The target is a C-methyltransferase domain-containing protein from the Cyanobacteriota/Melainabacteria group.

Target sequence: MIKGIKMQYFEEFLKKINFEKQLKKMAKVYKNKKILIYGAGSFYEVLHSNYDLSCLNIIGISDKNKTAGNVQTLYGYPAIKPGDIKKINPDVILVGLPDPIYLIEALKIDYSGIKIAPLVNKDRIEFLREILKI

Starting nanobody, numbered sequentially along the chain: QVQLVESGGGLVQAGGSLRLSCAASGRTDDIVIAGWFRQAPGKEREFVAVVLTSTGATDYAHSVKGRFTISRDNAKNTVYLQMNSLKPEDTAVYYCAVLTLLPGGLYYRYWGQGTQVTVSS

A model of the two together, with the target as the first chain:
Amino acid sequence: MIKGIKMQYFEEFLKKINFEKQLKKMAKVYKNKKILIYGAGSFYEVLHSNYDLSCLNIIGISDKNKTAGNVQTLYGYPAIKPGDIKKINPDVILVGLPDPIYLIEALKIDYSGIKIAPLVNKDRIEFLREILKI
Amino acid sequence: QVQLVESGGGLVQAGGSLRLSCAASGRTDDIVIAGWFRQAPGKEREFVAVVLTSTGATDYAHSVKGRFTISRDNAKNTVYLQMNSLKPEDTAVYYCAVLTLLPGGLYYRYWGQGTQVTVSS
């Protein structure tokens, strides 16, 4: 049986790991840093809808599919084509995927010299186990 | 599509051992985690053990730690559960499950049909 993951599960998981507290810590760590978000799918939509990200200096959002075309803004931020990221020259790229490990590795190759990190820090086996459980 | 077939269940006396197998077929390349769950009559399905396909890292329910071991044969796309020191409380239908991750952050879960394990006192 094939089953997609409901957005409401992402909401519950983010509460379980206390992402609100994590977000406050990130605001201190990245104080005065230019942040680019990479990955603007359904997981990022849950983050944007349920948490106040204005404490982060997000200068733009990039997504392989959603910002490749003639889109000017996404979630209220400048939409940045992946090919323009080096020109924007952010201090850090935060990856908005639920399981970002492979994308982070690819981005480190493409954008060497820029810090690449997940937007949500979590225990990967715990996350995948909880998704598998439901 | 991924299809899962469990085997190895049966009747065993307390203190005994069983080895469950879960053979995966179809589009198995995208599996990121595999595991075993169990459901006793009148109870909700509960987590038993999982293994990550990328690193081989494992995790177990507290009630089975030290007694059960999950393993995976990548070449055969088969996941095993070695169950030792079995107790009557381990009696349940055991289900194999896998999670695939597709491009775009799409997760899909697949379940086997289950195999009965009965532990007599």

All structures and outcomes here are a model's predictions, untested by experiment.

Trial 1 is L52F+L101M. In the binder, CDR2's L52 rests against target I125, while CDR3's L101 only grazes target D99. The variant ranks far lower than the start and has no reliable pose. Phenylalanine may be too bulky beside I125, though the two changes cannot be separated.

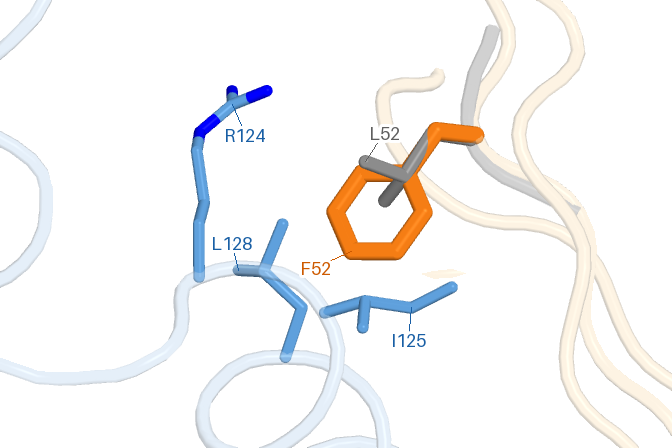
L52F overlaid on the earlier pose, with the old side chain gray, the new one orange and target R124, I125 and L128 blue. Only one of the repeated predictions is pictured each time, with dashes for its possible hydrogen bonds; the discussion ignores those that don't recur across predictions.

Trial 2 makes G35Q+V50I. G35 in CDR1 lies at the edge of target L132, and V50 in CDR2 contacts target I125 and R129. Predicted affinity decreases sharply, and the model cannot place the binder with confidence. Both changes add volume, which could crowd the target helix carrying these residues.

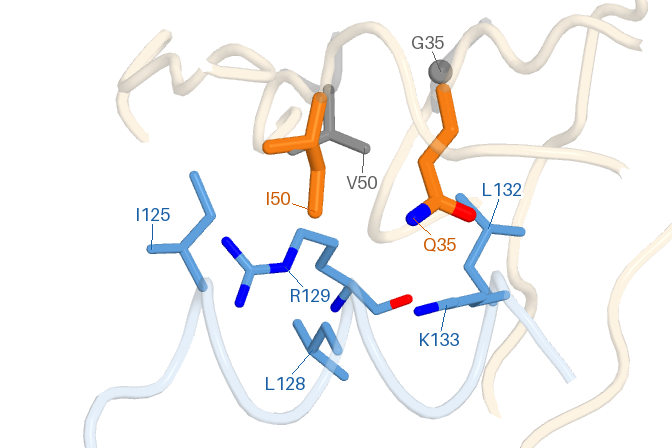
G35Q+V50I on the earlier pose, with target I125, L128, R129, L132 and K133.

Trial 3 tries V32Y+S54M. CDR1's V32 touches target L128, and CDR2's S54 hydrogen-bonds to target R124. By the model, this variant is much less likely to bind, and its pose is uncertain. Methionine cannot replace the serine hydroxyl, and tyrosine may not fit valine's space.

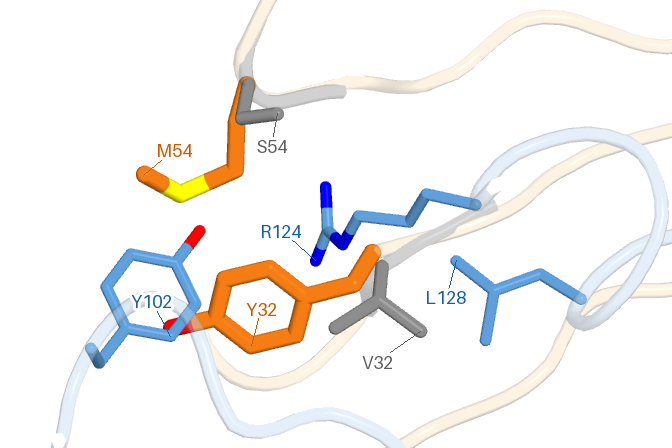
V32Y+S54M on the earlier pose, with target Y102, R124 and L128.

Trial 4 is I33D+L99P. I33 in CDR1 nestles against target L128, R129 and L132, and L99 in CDR3 meets target I131. The pair greatly underperforms in silico, yielding no dependable complex. Burying a carboxylate among leucines is probably costly, even near an arginine, and proline could distort CDR3.

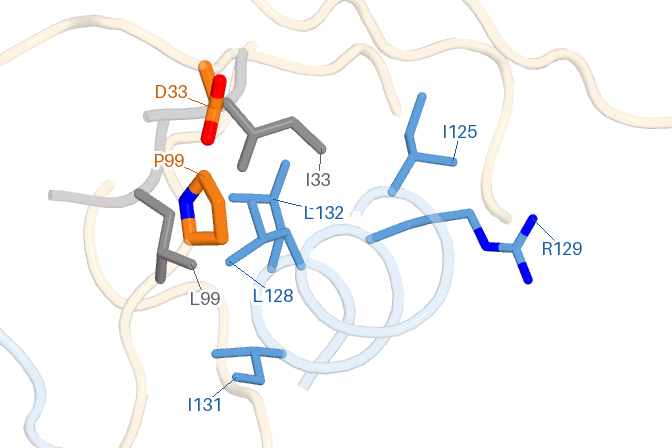
I33D+L99P on the earlier pose, with target I125, L128, R129, I131 and L132.

Trial 5 combines D59N+Y107Q. CDR2's D59 touches target I125 and forms a salt bridge with R129, while CDR3's Y107 contacts target I5 and L128. The changes are expected to reduce affinity substantially, and no clear pose emerges. Losing either the negative charge or the aromatic surface could be responsible.

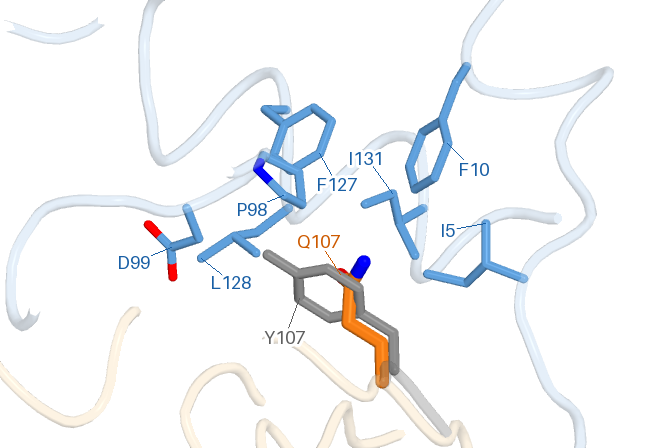
Y107Q on the earlier pose, with target residues including I5, F10, L128 and I131.

Trial 6 makes S54D+G105H. Binder S54 hydrogen-bonds to target R124, while G105 in CDR3 has no consistent partner. Predicted affinity increases, making this the running best. D54 forms a salt bridge with target R124 and both touches and hydrogen-bonds to target Y102. H105 reaches the target loop at L97 and P98, while binder V32 and Y110 lose their packing against target L128 and I2, respectively. Charge pairing and added loop contact are both plausible contributors.

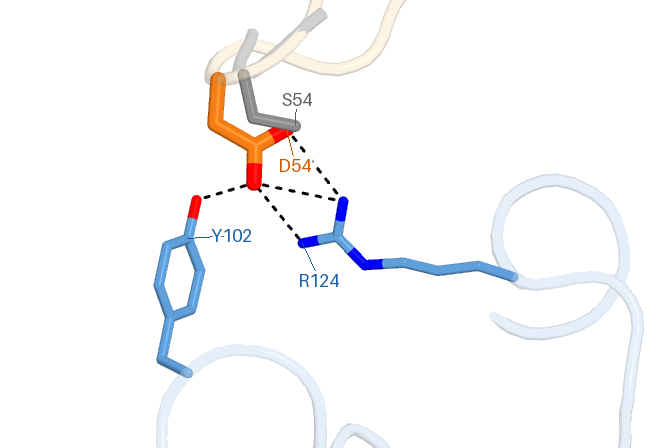
S54D with target Y102 and R124.

Trial 7 applies L52F+H105I to that design, where L52 contacts target I125 and H105 lies against target L97 and P98. It ranks far lower, without a trustworthy pose. A second loss involving F52 adds to the suspicion of crowding, although branched isoleucine might also suit the loop less than histidine's flat ring.

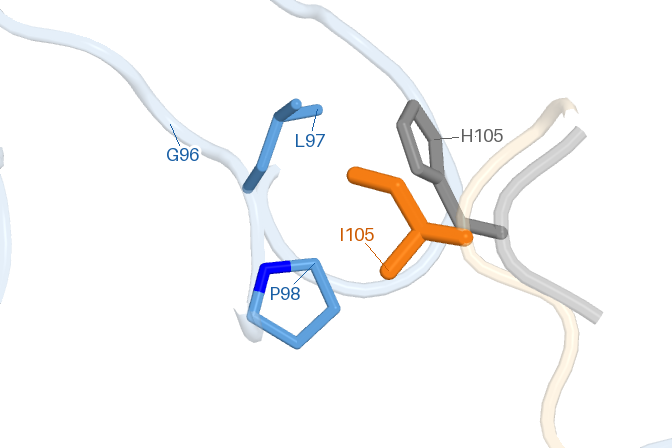
H105I on the earlier pose, with target G96, L97 and P98.

Trial 8 is V50D+L52Y. Both original residues touch target I125, and V50 also meets target R129. Predicted affinity falls steeply. D50 gains a salt bridge to target R129 but leaves I125, and Y52 hydrogen-bonds to target R124 while contacting I125 and L128. Among other shifts, binder D54 loses its salt bridge and hydrogen bond. The new polar contacts seem to come at the expense of more useful ones.

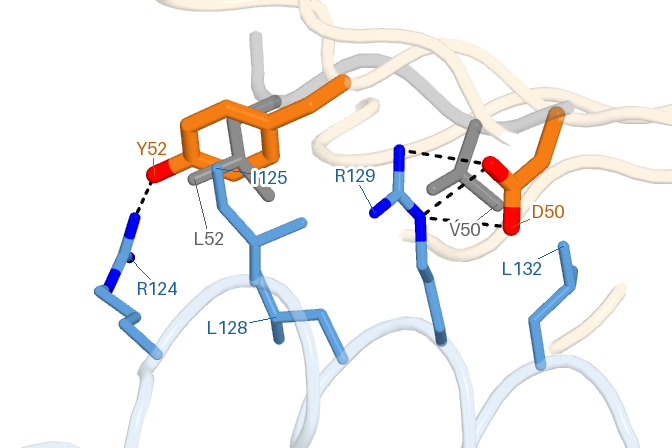
V50D+L52Y with target R124, I125, L128, R129 and L132.

Trial 9 tries G35E+R109K. Binder G35 skims target L132. CDR3's R109 lies against target L132 and I134 and hydrogen-bonds to the backbone of I131 and I134. The model finds binding much less likely and settles on no convincing pose. Glutamate may force charge and bulk against L132, and lysine may not reproduce arginine's spread of hydrogen bonds.

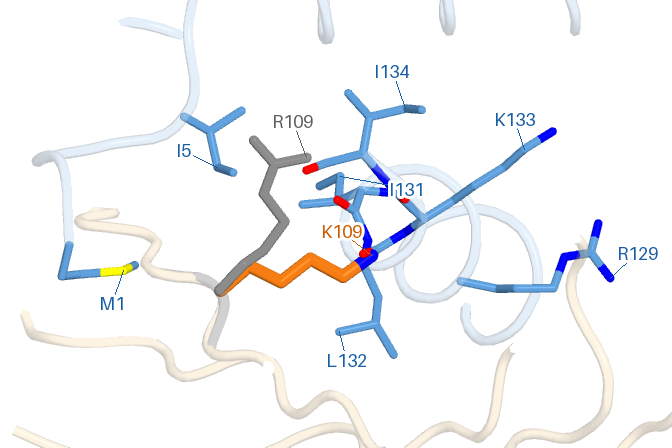
R109K on the earlier pose, with target residues including I131, L132 and I134.

Trial 10 pairs L52W+Y108F. Binder L52 sits on target I125, and CDR3's Y108 on target I2, K3 and G4. It underperforms badly in silico, with the binder's placement unresolved. Tryptophan's bulk seems a likelier cause than the missing tyrosine hydroxyl.

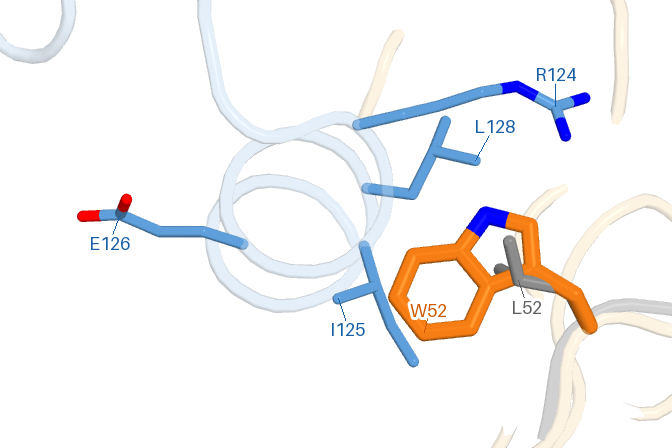
L52W on the earlier pose, with target R124, I125, E126 and L128.

Trial 11 is D30N+L101E, in CDR1 and CDR3. Neither residue has a consistent target contact in the running best. The variant ranks higher, and both changes are carried forward. N30 still has no stable partner, and E101 sits near target D99, a like charge, so their own contacts do not explain the gain. It may be indirect, since binder Y107 now reaches target F10 and I131.

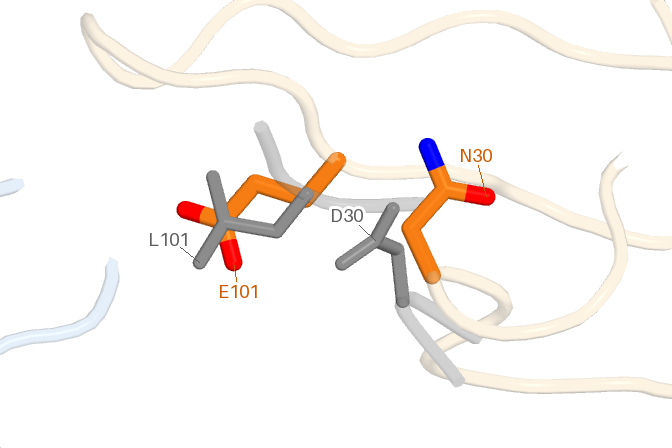
D30N+L101E, with no target residue near enough to draw.

Trial 12 makes L52I+D59G. Both original residues contact target I125, and D59 also pairs with target R129. The changes are expected to reduce affinity greatly. I52 touches target I125 and L128, but G59 only brushes I125 and the salt bridge is gone. That loss is the likelier cause, though isoleucine's different shape could contribute.

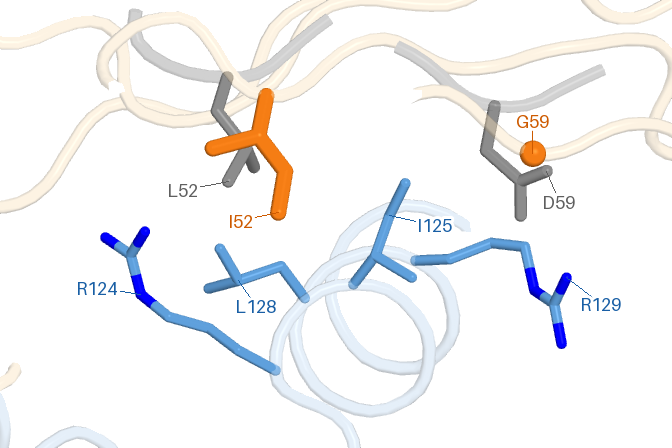
L52I+D59G with target R124, I125, L128 and R129.

Trial 13 tries I33M+D59E. Binder I33 contacts target L128, R129 and L132, while binder D59 meets I125 and bridges to R129. The variant ranks far lower and lacks a reliable pose. Hydrophobicity and charge are preserved, which suggests that length and shape matter at one or both positions.

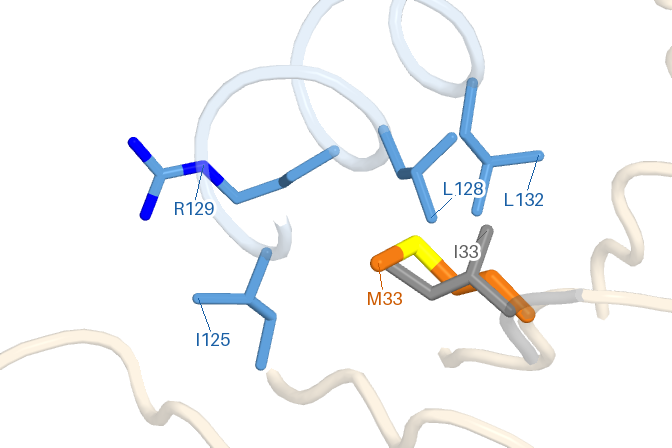
I33M with target I125, L128, R129 and L132.

Trial 14 is V32T+Y108K. By now binder V32 only grazes target L128, and Y108 rests on target G4. This outperforms the running best in silico and replaces it. T32 remains marginal and K108 has no lasting contact, but neighbouring Y107 gains a backbone hydrogen bond to target Y9 and packing against Y9 and F127. Releasing position 108 may let CDR3 settle differently, although the threonine could also play a part.

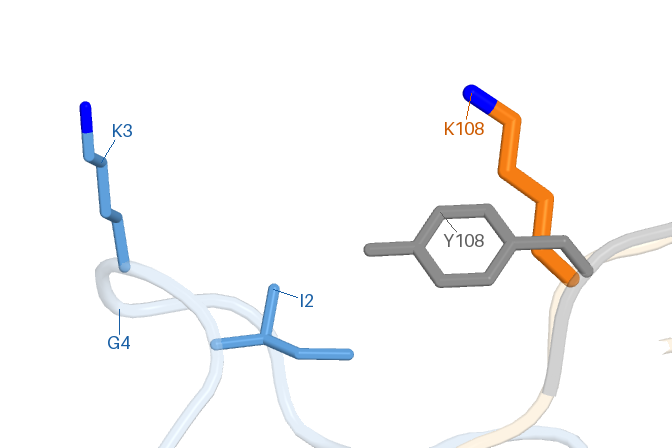
Y108K with target I2, K3 and G4.

Trial 15 combines T55V+L99F. CDR2's T55 lightly touches target Y102 and R124, and binder L99 fits against target I131 and L132. Predicted affinity decreases markedly, and the pose becomes uncertain. Phenylalanine may overfill the space at the helix, or the threonine hydroxyl may help shape CDR2.

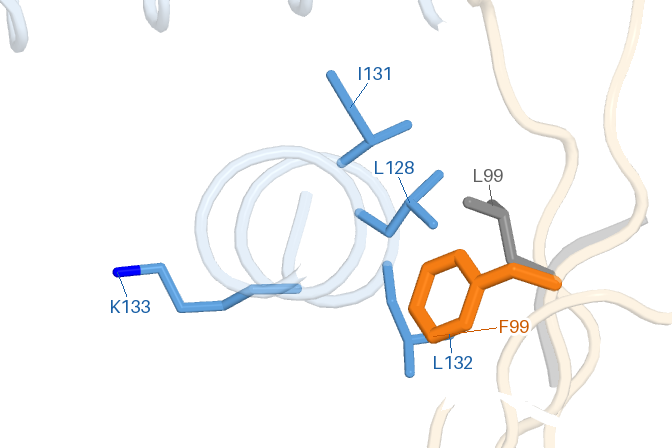
L99F on the earlier pose, with target L128, I131, L132 and K133.

Trial 16 makes L99H+Y107W. Binder L99 contacts target I131 and L132, while Y107 sits among target Y9, F10, P98, F127, L128 and I131. By the model, binding is far less likely, with no dependable pose. Histidine brings polarity to a hydrophobic patch, and tryptophan may be too large for the tyrosine's niche.

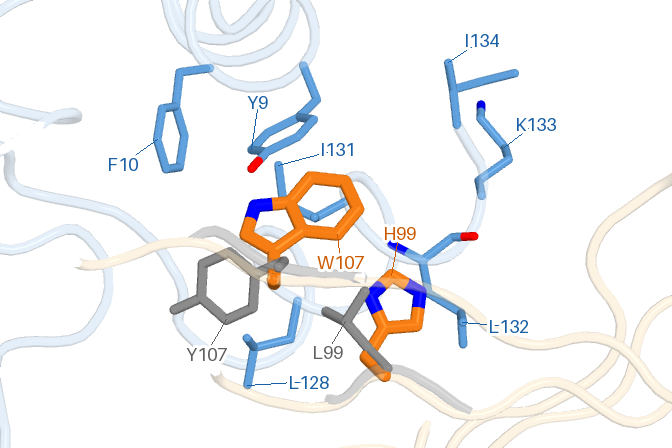
L99H+Y107W on the earlier pose, with target residues including Y9, F10, I131 and L132.

Trial 17 is L52P+D59E. Both original residues lie against target I125, with D59 also bridging to target R129. It ranks far lower, and the model cannot place it reliably. Proline could bend CDR2, and glutamate may hold its charge too far out for the salt bridge.

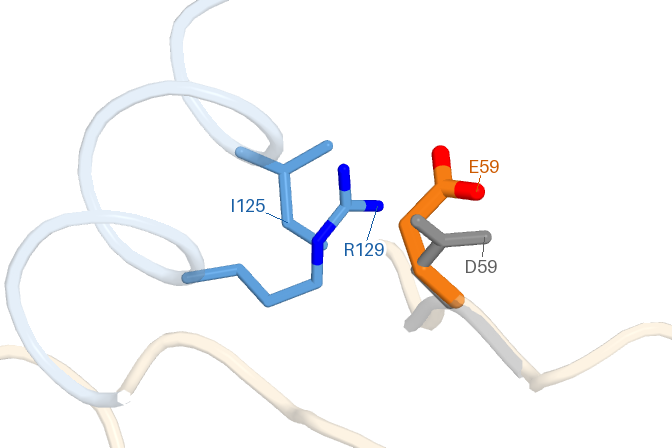
D59E on the earlier pose, with target I125 and R129.

The best design overall comes from trial 14. It carries D30N+V32T+S54D+L101E+G105H+Y108K, ranks far higher than the start and has a confidently predicted interface.

Final sequence: QVQLVESGGGLVQAGGSLRLSCAASGRTDNITIAGWFRQAPGKEREFVAVVLTDTGATDYAHSVKGRFTISRDNAKNTVYLQMNSLKPEDTAVYYCAVLTELPGHLYKRYWGQGTQVTVSS

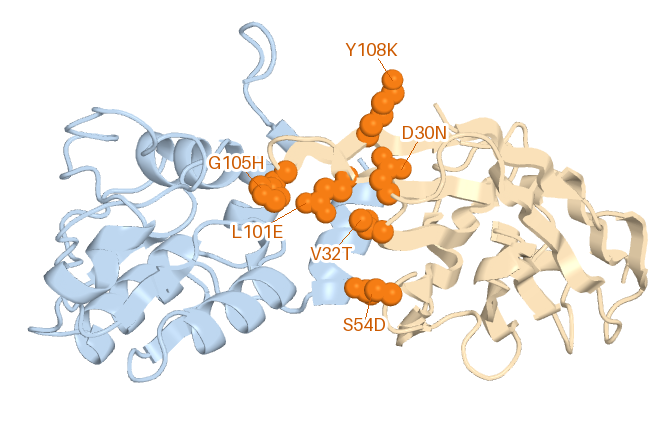
The whole final complex, with the target pale blue, the binder pale orange and the changed side chains as orange spheres.

The predictions favor a binder that covers the target's helical face from I125 to L132 with closely fitting hydrophobic side chains: aliphatic I33, V50, L52, A97 and L99, backed by framework F37 and F47. Alongside these, they favor short acidic residues, with binder D54 and D59 pairing with target R124 and R129. In CDR3, Y107 fills the niche around target F10, F127 and I131, H105 meets target L97 and P98, L106 touches target M7, and R109 holds the backbone of target I134.

They disfavor aromatics at binder positions 52 and 99, proline or charge in the hydrophobic patch, large side chains at 35, and replacing D59, even with glutamate. Peripheral positions 30, 32, 101 and 108 accept polar residues. Because every change came in a pair, each single-position preference remains an inference.